# Designing a minibinder for peptide deformylase

The target is bacterial peptide deformylase, the enzyme that removes the formyl group from the first methionine of newly made proteins.

Target sequence: MAVMEIRKAGDKILKELAVPVDKIDRKIRNLLNDMAETMYAADGVGLAAPQVGVSRRLVVIDVGDGLIELINPVIVAKEGCESGTEGCLSVPGMCGEVERYATVTVEAINRSGKKIQINGSGLLARALQHEIDHLDGILFIELAKTMRKG

Starting 94-residue binder: MRKISLEEFLRQIVQEVERESPGRPRRSTIERRLEEARRIYGEVARGGPEEIDESAIRAVLEELRRRIRKASASDREMYRIMIRVLFEYVPLRV

A model of the two together, with the target as the first chain:
């Protein structure tokens, strides 16, 4: 497992529409391992593959409840509204207030190729929406109502 | 900018343990978790301010996340609870 370089705002790959994963092979599973290691090494709670230079629809998240790995995640339900502070590993030193859905349901595939469903609220809902935005080339700074150093 | 005192940290750990174990969490389990939480917090605070700020909280989180990777199943649960409490005090890095 290896710690990968985290790409920063200004890098074109962060603005691209990430490509779905067609086949879950050893390369994809190794990438998920490296993404998780990279996320933990950076003291992050989420990471999307574009942030490590790979334009694929892969996300890893751990908001304190254990590692979640998502292949081709899609938000299939969303409800409510909640404002909160976000930062991003690709925008170091900055945080901002971002409005998100209070709850979301995400469908994805796990590393074994099985369909999974994640029901998120609170920190998890925010992390899910943030990471899925990365797959669509959207950075939180585009959505933030206010920004500050942090 | 949010800060947390040792007393508040310990109080929230108790609340989280009770929320996850409806009914009767074991007293020895709670006390063991509180003792470990006090030690980890104290290492970061090092006799300094009564409350620690975002930078210090992130240092505690880093230590907890390092420990959880090497921990037994029982100890992982303890560290996970502490981590969940502290993530409410700092902006998420996503």

The site includes target residues Tyr40 to Gly46, a loop from Asp62 to Asp65, the stretch from Thr85 to Leu89, and a helix carrying Leu123 and His130. The binder meets it with its third and fourth helices and its C-terminal tail.

All structures and binding outcomes here are computed, not measured. Each design mutates the best binder so far, called the parent.

## 1. Phe87Arg/Arg93Gln

Is binding tighter or looser after Phe87Arg/Arg93Gln?

Prediction: Much looser. In the parent, Phe87 of the fourth helix rests on a hydrophobic patch formed by target Val45, Val63 and Leu123. Arg93, in the tail, forms a salt bridge with target Asp43, lies against Leu89 and makes a backbone hydrogen bond with Val45. The mutant cannot be placed reliably. A charge on the patch and a lost salt bridge are both plausible causes.

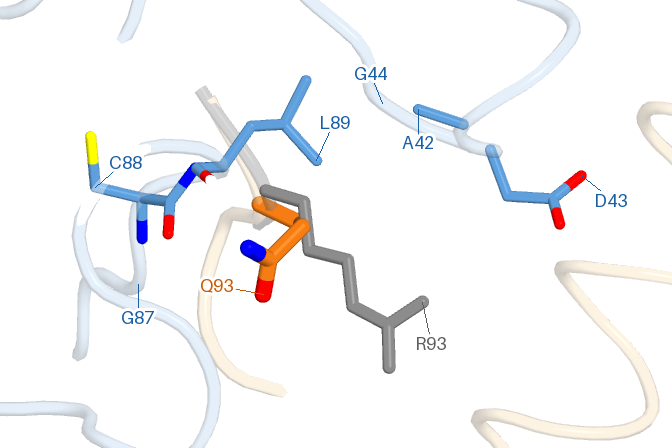
Arg93Gln near target Asp43 and Leu89, with the old side chain gray, the new one orange and target residues blue. In every panel, a dashed line is a polar contact in that particular model; the description keeps to bonds found in a majority of the models.

## 2. Phe87Val

Following Phe87Val, how does the binder compare with the parent?

Prediction: It binds worse. No dependable binding arrangement emerges. Valine is hydrophobic but short and branched close to the backbone, so it probably cannot span target Val45, Val63 and Leu123 as the ring does.

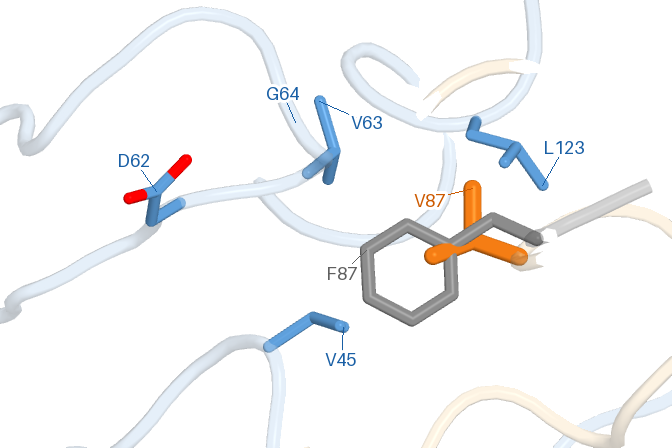
Phe87Val beside target Val45, Val63 and Leu123.

## 3. Glu62Asp/Leu92Trp

How does Glu62Asp/Leu92Trp affect the binder?

Prediction: It probably falls far short of the parent. Binder Glu62, in the third helix, only grazes target Asp43. Leu92 in the tail nestles among target Val45, Leu123 and Arg126, and its backbone hydrogen-bonds with Gly87. The mutant's position is uncertain. Tryptophan may be too bulky for that space, though the aspartate could also contribute.

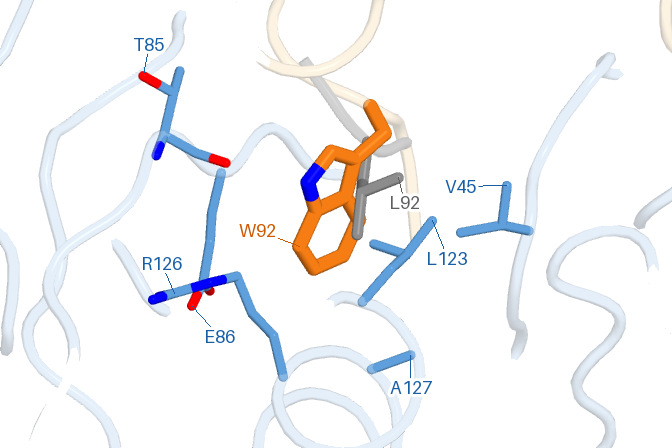
Leu92Trp among target Val45, Leu123 and Arg126.

## 4. Ile83Ala/Phe87Tyr

Is there any binding benefit from Ile83Ala/Phe87Tyr?

Prediction: No benefit, no harm. Tyr87 covers target Val45, Val63 and Leu123 just as phenylalanine does, suggesting room for a hydroxyl on the ring. Ala83, on the same helix, gives up only a faint contact with target Gly64.

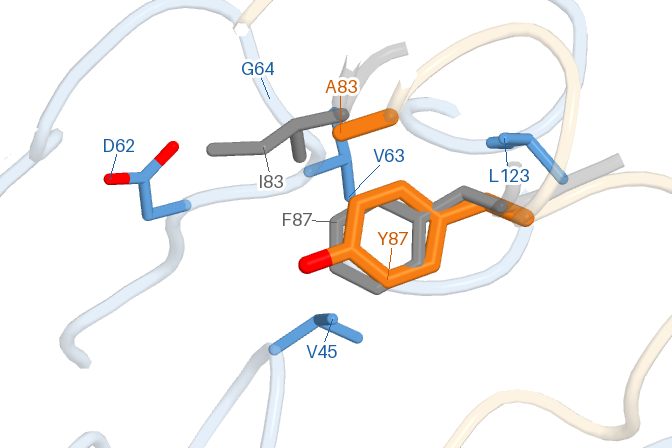
Ile83Ala/Phe87Tyr near target Val45, Val63, Gly64 and Leu123.

## 5. Val94Leu

What is the binding consequence of Val94Leu?

Prediction: Improvement. The binder's last residue keeps its contacts with target Ala127 and His130 and its backbone hydrogen bonds with Gly87 and Leu89. As leucine, it leaves Glu131, reaches Val45 and adds a hydrogen bond from its backbone to Gln51. The longer side chain seems to fill this pocket better, even though binder Leu92 loses touch with target Arg126. This design becomes the parent.

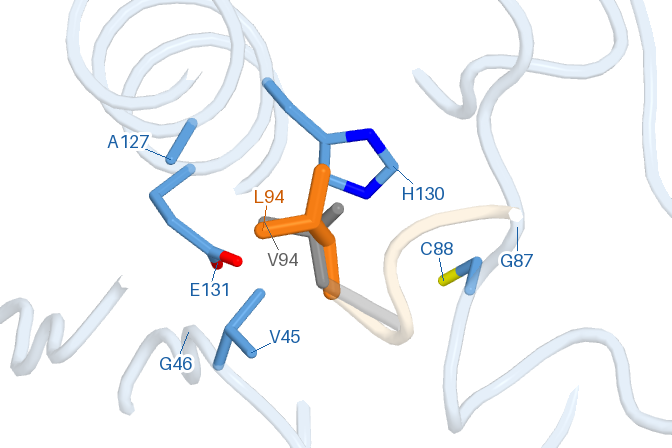
Val94Leu among target Val45, Ala127, His130 and Glu131.

## 6. Arg80Gly

True or false: would Arg80Gly outperform the parent?

Prediction: True, it would. Arg80, in the fourth helix, lies against target Gly64 and Asp65. Glycine merely brushes Gly64, while binder Ile83 now settles against that residue. Removing the long side chain may let the helix sit more comfortably on this loop. The mutation is carried forward.

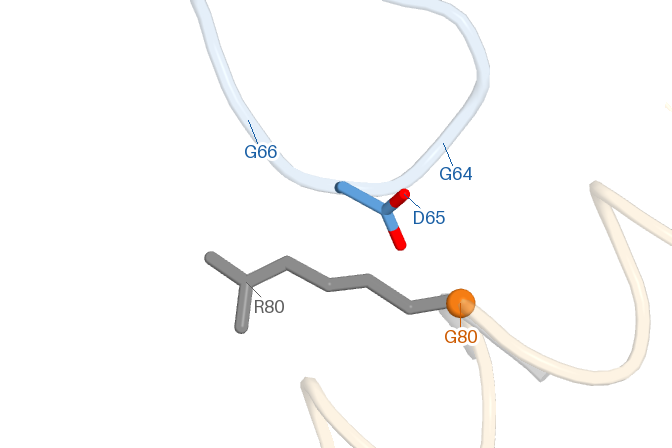
Arg80Gly beside target Gly64 and Asp65.

## 7. Gln15Ala

Does Gln15Ala tighten or loosen binding?

Prediction: Neither, really. Position 15 is in the binder's first helix, and neither side chain makes lasting contact with the target. The parent stays.

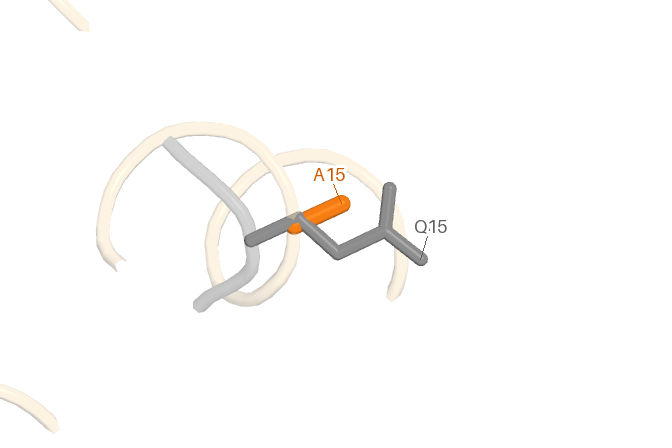
Gln15Ala, with no target residue near enough to be drawn.

## 8. Arg2Gly/Phe87Leu/Glu88Gln

How does binding with Arg2Gly/Phe87Leu/Glu88Gln compare with the parent's?

Prediction: It is comparable. In this parent, Phe87 touches target Val45 and Val63, and Leu87 reaches Leu123 as well. Binder residue 88 leans on Leu123 as either glutamate or glutamine, and residue 2 stays off the interface. Leucine appears to suit the patch, but the combination brings no gain and is not kept.

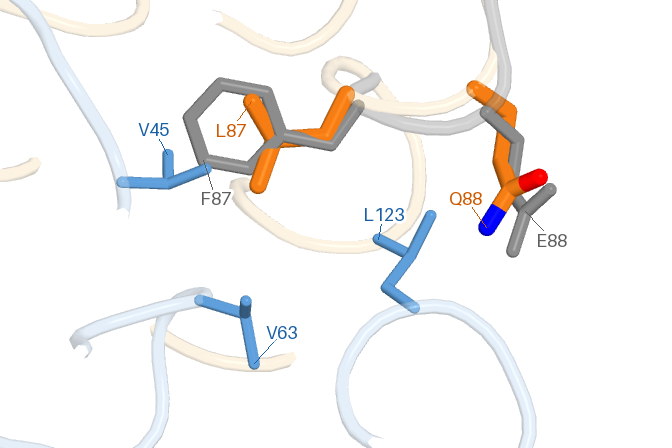
Phe87Leu/Glu88Gln near target Val45, Val63 and Leu123.

## 9. Met1Arg/Arg65Glu/Arg93Tyr

What effect does Met1Arg/Arg65Glu/Arg93Tyr have?

Prediction: It probably underperforms the parent by a wide margin. Binder Met1 hardly meets target Arg148, but both arginines are well engaged. Arg65, in the third helix, lies along target Tyr40 and hydrogen-bonds to the backbone of Gly44 and Asp62, while Arg93 contacts Val45 and Leu89. The mutant finds no convincing placement. Glutamate cannot donate arginine's hydrogen bonds and brings negative charge to an acidic region, but its share of the loss is unknown.

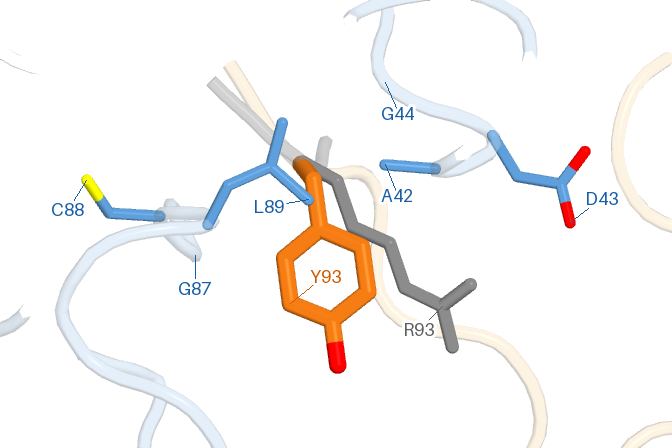
Arg93Tyr near target Asp43, Gly44 and Leu89.

## 10. Arg93Gly

Does Arg93Gly offer any binding benefit?

Prediction: None, and it is a serious liability. This mutation alone leaves the complex without a reliable model. Glycine could still make the backbone hydrogen bond with target Val45, but it has no side chain to lay against Leu89, and it makes the tail more flexible. Arginine's length and charge may both matter, which would also fit the designs carrying glutamine or tyrosine here.

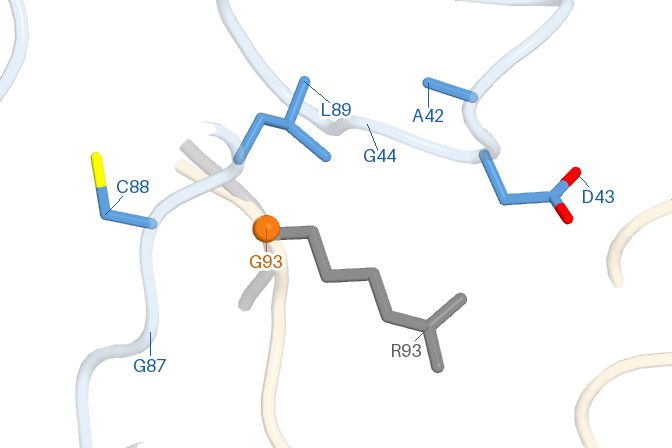
Arg93Gly near target Asp43 and Leu89.

## 11. Leu94Ile

Which verdict describes the effect of Leu94Ile on binding?

Prediction: Decline. Isoleucine retains target Val45, Ala127 and His130, adds Glu86 and Glu131, and trades the backbone hydrogen bond to Gln51 for one to His130. Binder Phe87 also regains target Leu123, so added contacts are no guarantee of a gain. Like valine, isoleucine branches next to the backbone, which may seat the tail less well.

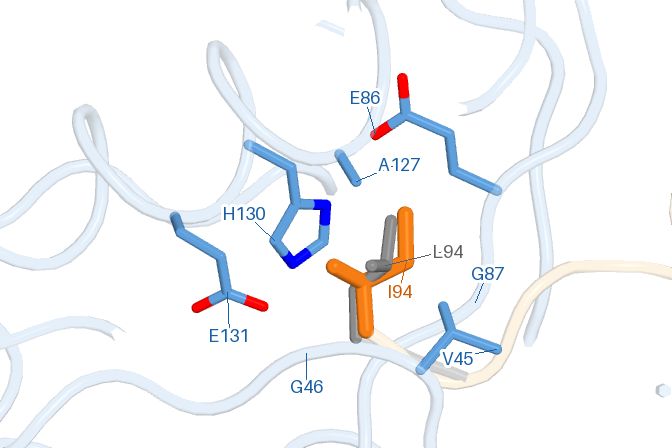
Leu94Ile among target Val45, Glu86, His130 and Glu131.

## 12. Phe87Glu/Leu94Gln

True or false: would Phe87Glu/Leu94Gln bind better than the parent?

Prediction: False, it would bind far worse. Glu87 abandons target Val45 and Val63 and touches only Leu123. Gln94 stays in the pocket, adding contact with target Gly46 and hydrogen bonds to His130 and His134. Binder Arg65 shifts a hydrogen bond from the backbone of target Gly44 to that of Asp43. The new bonds probably cannot repay the loss of hydrophobic burial, though the effects of the two mutations cannot be separated.

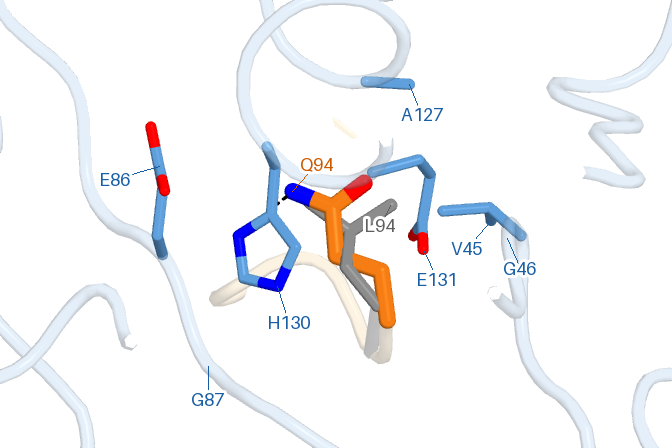
Leu94Gln among target Val45, Gly46, Ala127 and His130.

## 13. Glu18Arg/Glu62Arg/Ile68Ala

Is binding tighter or looser with Glu18Arg/Glu62Arg/Ile68Ala?

Prediction: Tighter. Binder Glu62 has no stable contact in this parent, whereas Arg62 forms a salt bridge with target Asp43. Residue 18 remains off the interface, and Ala68 drops a marginal contact with target Gly64. Binder Arg69 also meets target Tyr40, while Glu88 leaves Leu123. The charge reversal at 62 is a likely contributor but is not tested alone. All three mutations pass into the new parent.

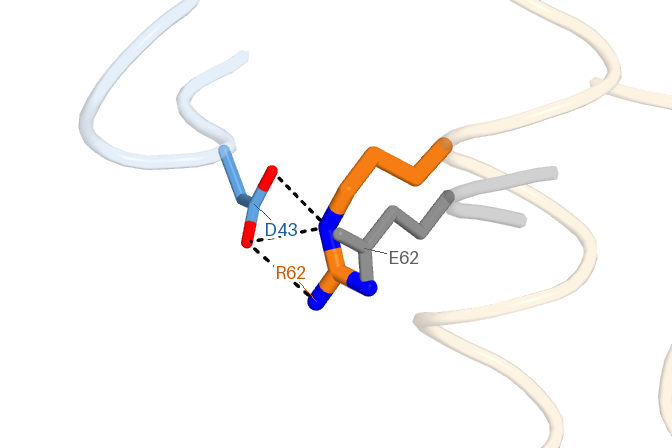
Glu62Arg beside target Asp43.

## 14. Ala56Leu/Phe87Leu

Following Ala56Leu/Phe87Leu, how does the binder compare with the parent?

Prediction: It binds better. Leu87 adds target Leu123 to phenylalanine's contacts with Val45 and Val63, and binder Leu92 recovers target Arg126. Residue 56, in the third helix, makes no steady contact before or after. Since Phe87Leu is also part of the tie in design 8, the gain may depend on Leu56 or on the other residues that differ. Both mutations are kept.

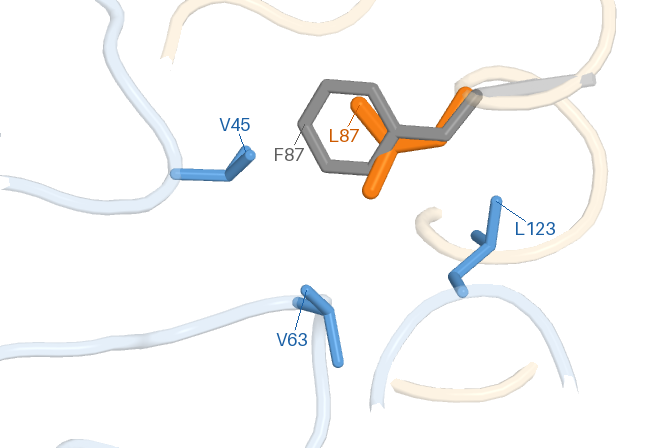
Phe87Leu against target Val45, Val63 and Leu123.

## 15. Arg58Trp

How does Arg58Trp affect the binder?

Prediction: It probably matches the parent. Arg58, in the third helix, only skims target Asp43, while tryptophan makes fuller contact. An aromatic ring presumably gains little against a charged carboxylate. The parent stays.

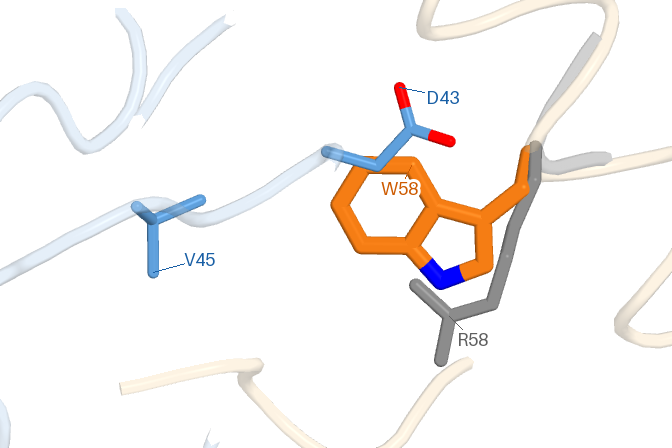
Arg58Trp near target Asp43 and Val45.

## 16. Ser55Asp

Is there any binding benefit from Ser55Asp?

Prediction: No benefit and no harm. Neither serine nor aspartate at this third-helix position engages the target, so the added charge probably just faces solvent. The mutation is not kept.

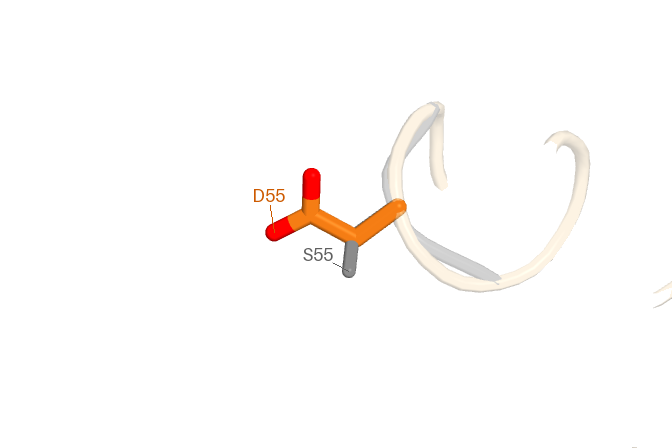
Ser55Asp, with no target residue close enough to be shown.

## The final design and what the target wants

Design 14 is the best overall, with a confidently modelled interface and far better predicted binding than the start. It carries Glu18Arg/Ala56Leu/Glu62Arg/Ile68Ala/Arg80Gly/Phe87Leu/Val94Leu.

Final sequence: MRKISLEEFLRQIVQEVRRESPGRPRRSTIERRLEEARRIYGEVARGGPEEIDESLIRAVLRELRRRARKASASDREMYGIMIRVLLEYVPLRL

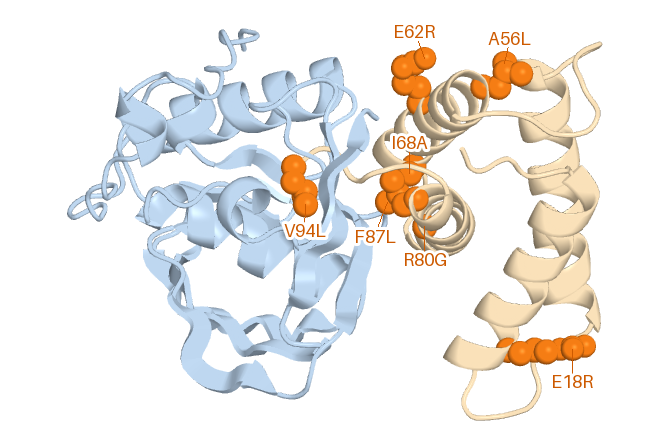
The final complex, with the target pale blue, the binder pale orange and side chains that differ from the start as orange spheres.

The predictions favor a tail held by backbone hydrogen bonds to target Val45, Gly87 and Leu89. Leucine suits binder position 94 better than valine or isoleucine. Arg93, which bridges to target Asp43 in the final model, is worth keeping, as is Leu92 against Val45, Leu123 and Arg126.

At binder position 87, they favor a sizeable hydrophobic side chain over target Val45, Val63 and Leu123, with leucine, phenylalanine and tyrosine all accommodated. Around target Tyr40 and Asp43, the best design presents arginines at 62, 65 and 69. Glycine is preferred to arginine at 80, with binder Ile83 and Arg84 meeting target Gly64 and Asp65.

The predictions argue against valine at binder position 87 and glycine at 93. Charge at 87, tryptophan at 92, glutamate at 65 and glutamine at 94 also look unfavorable, although each appears only alongside other mutations.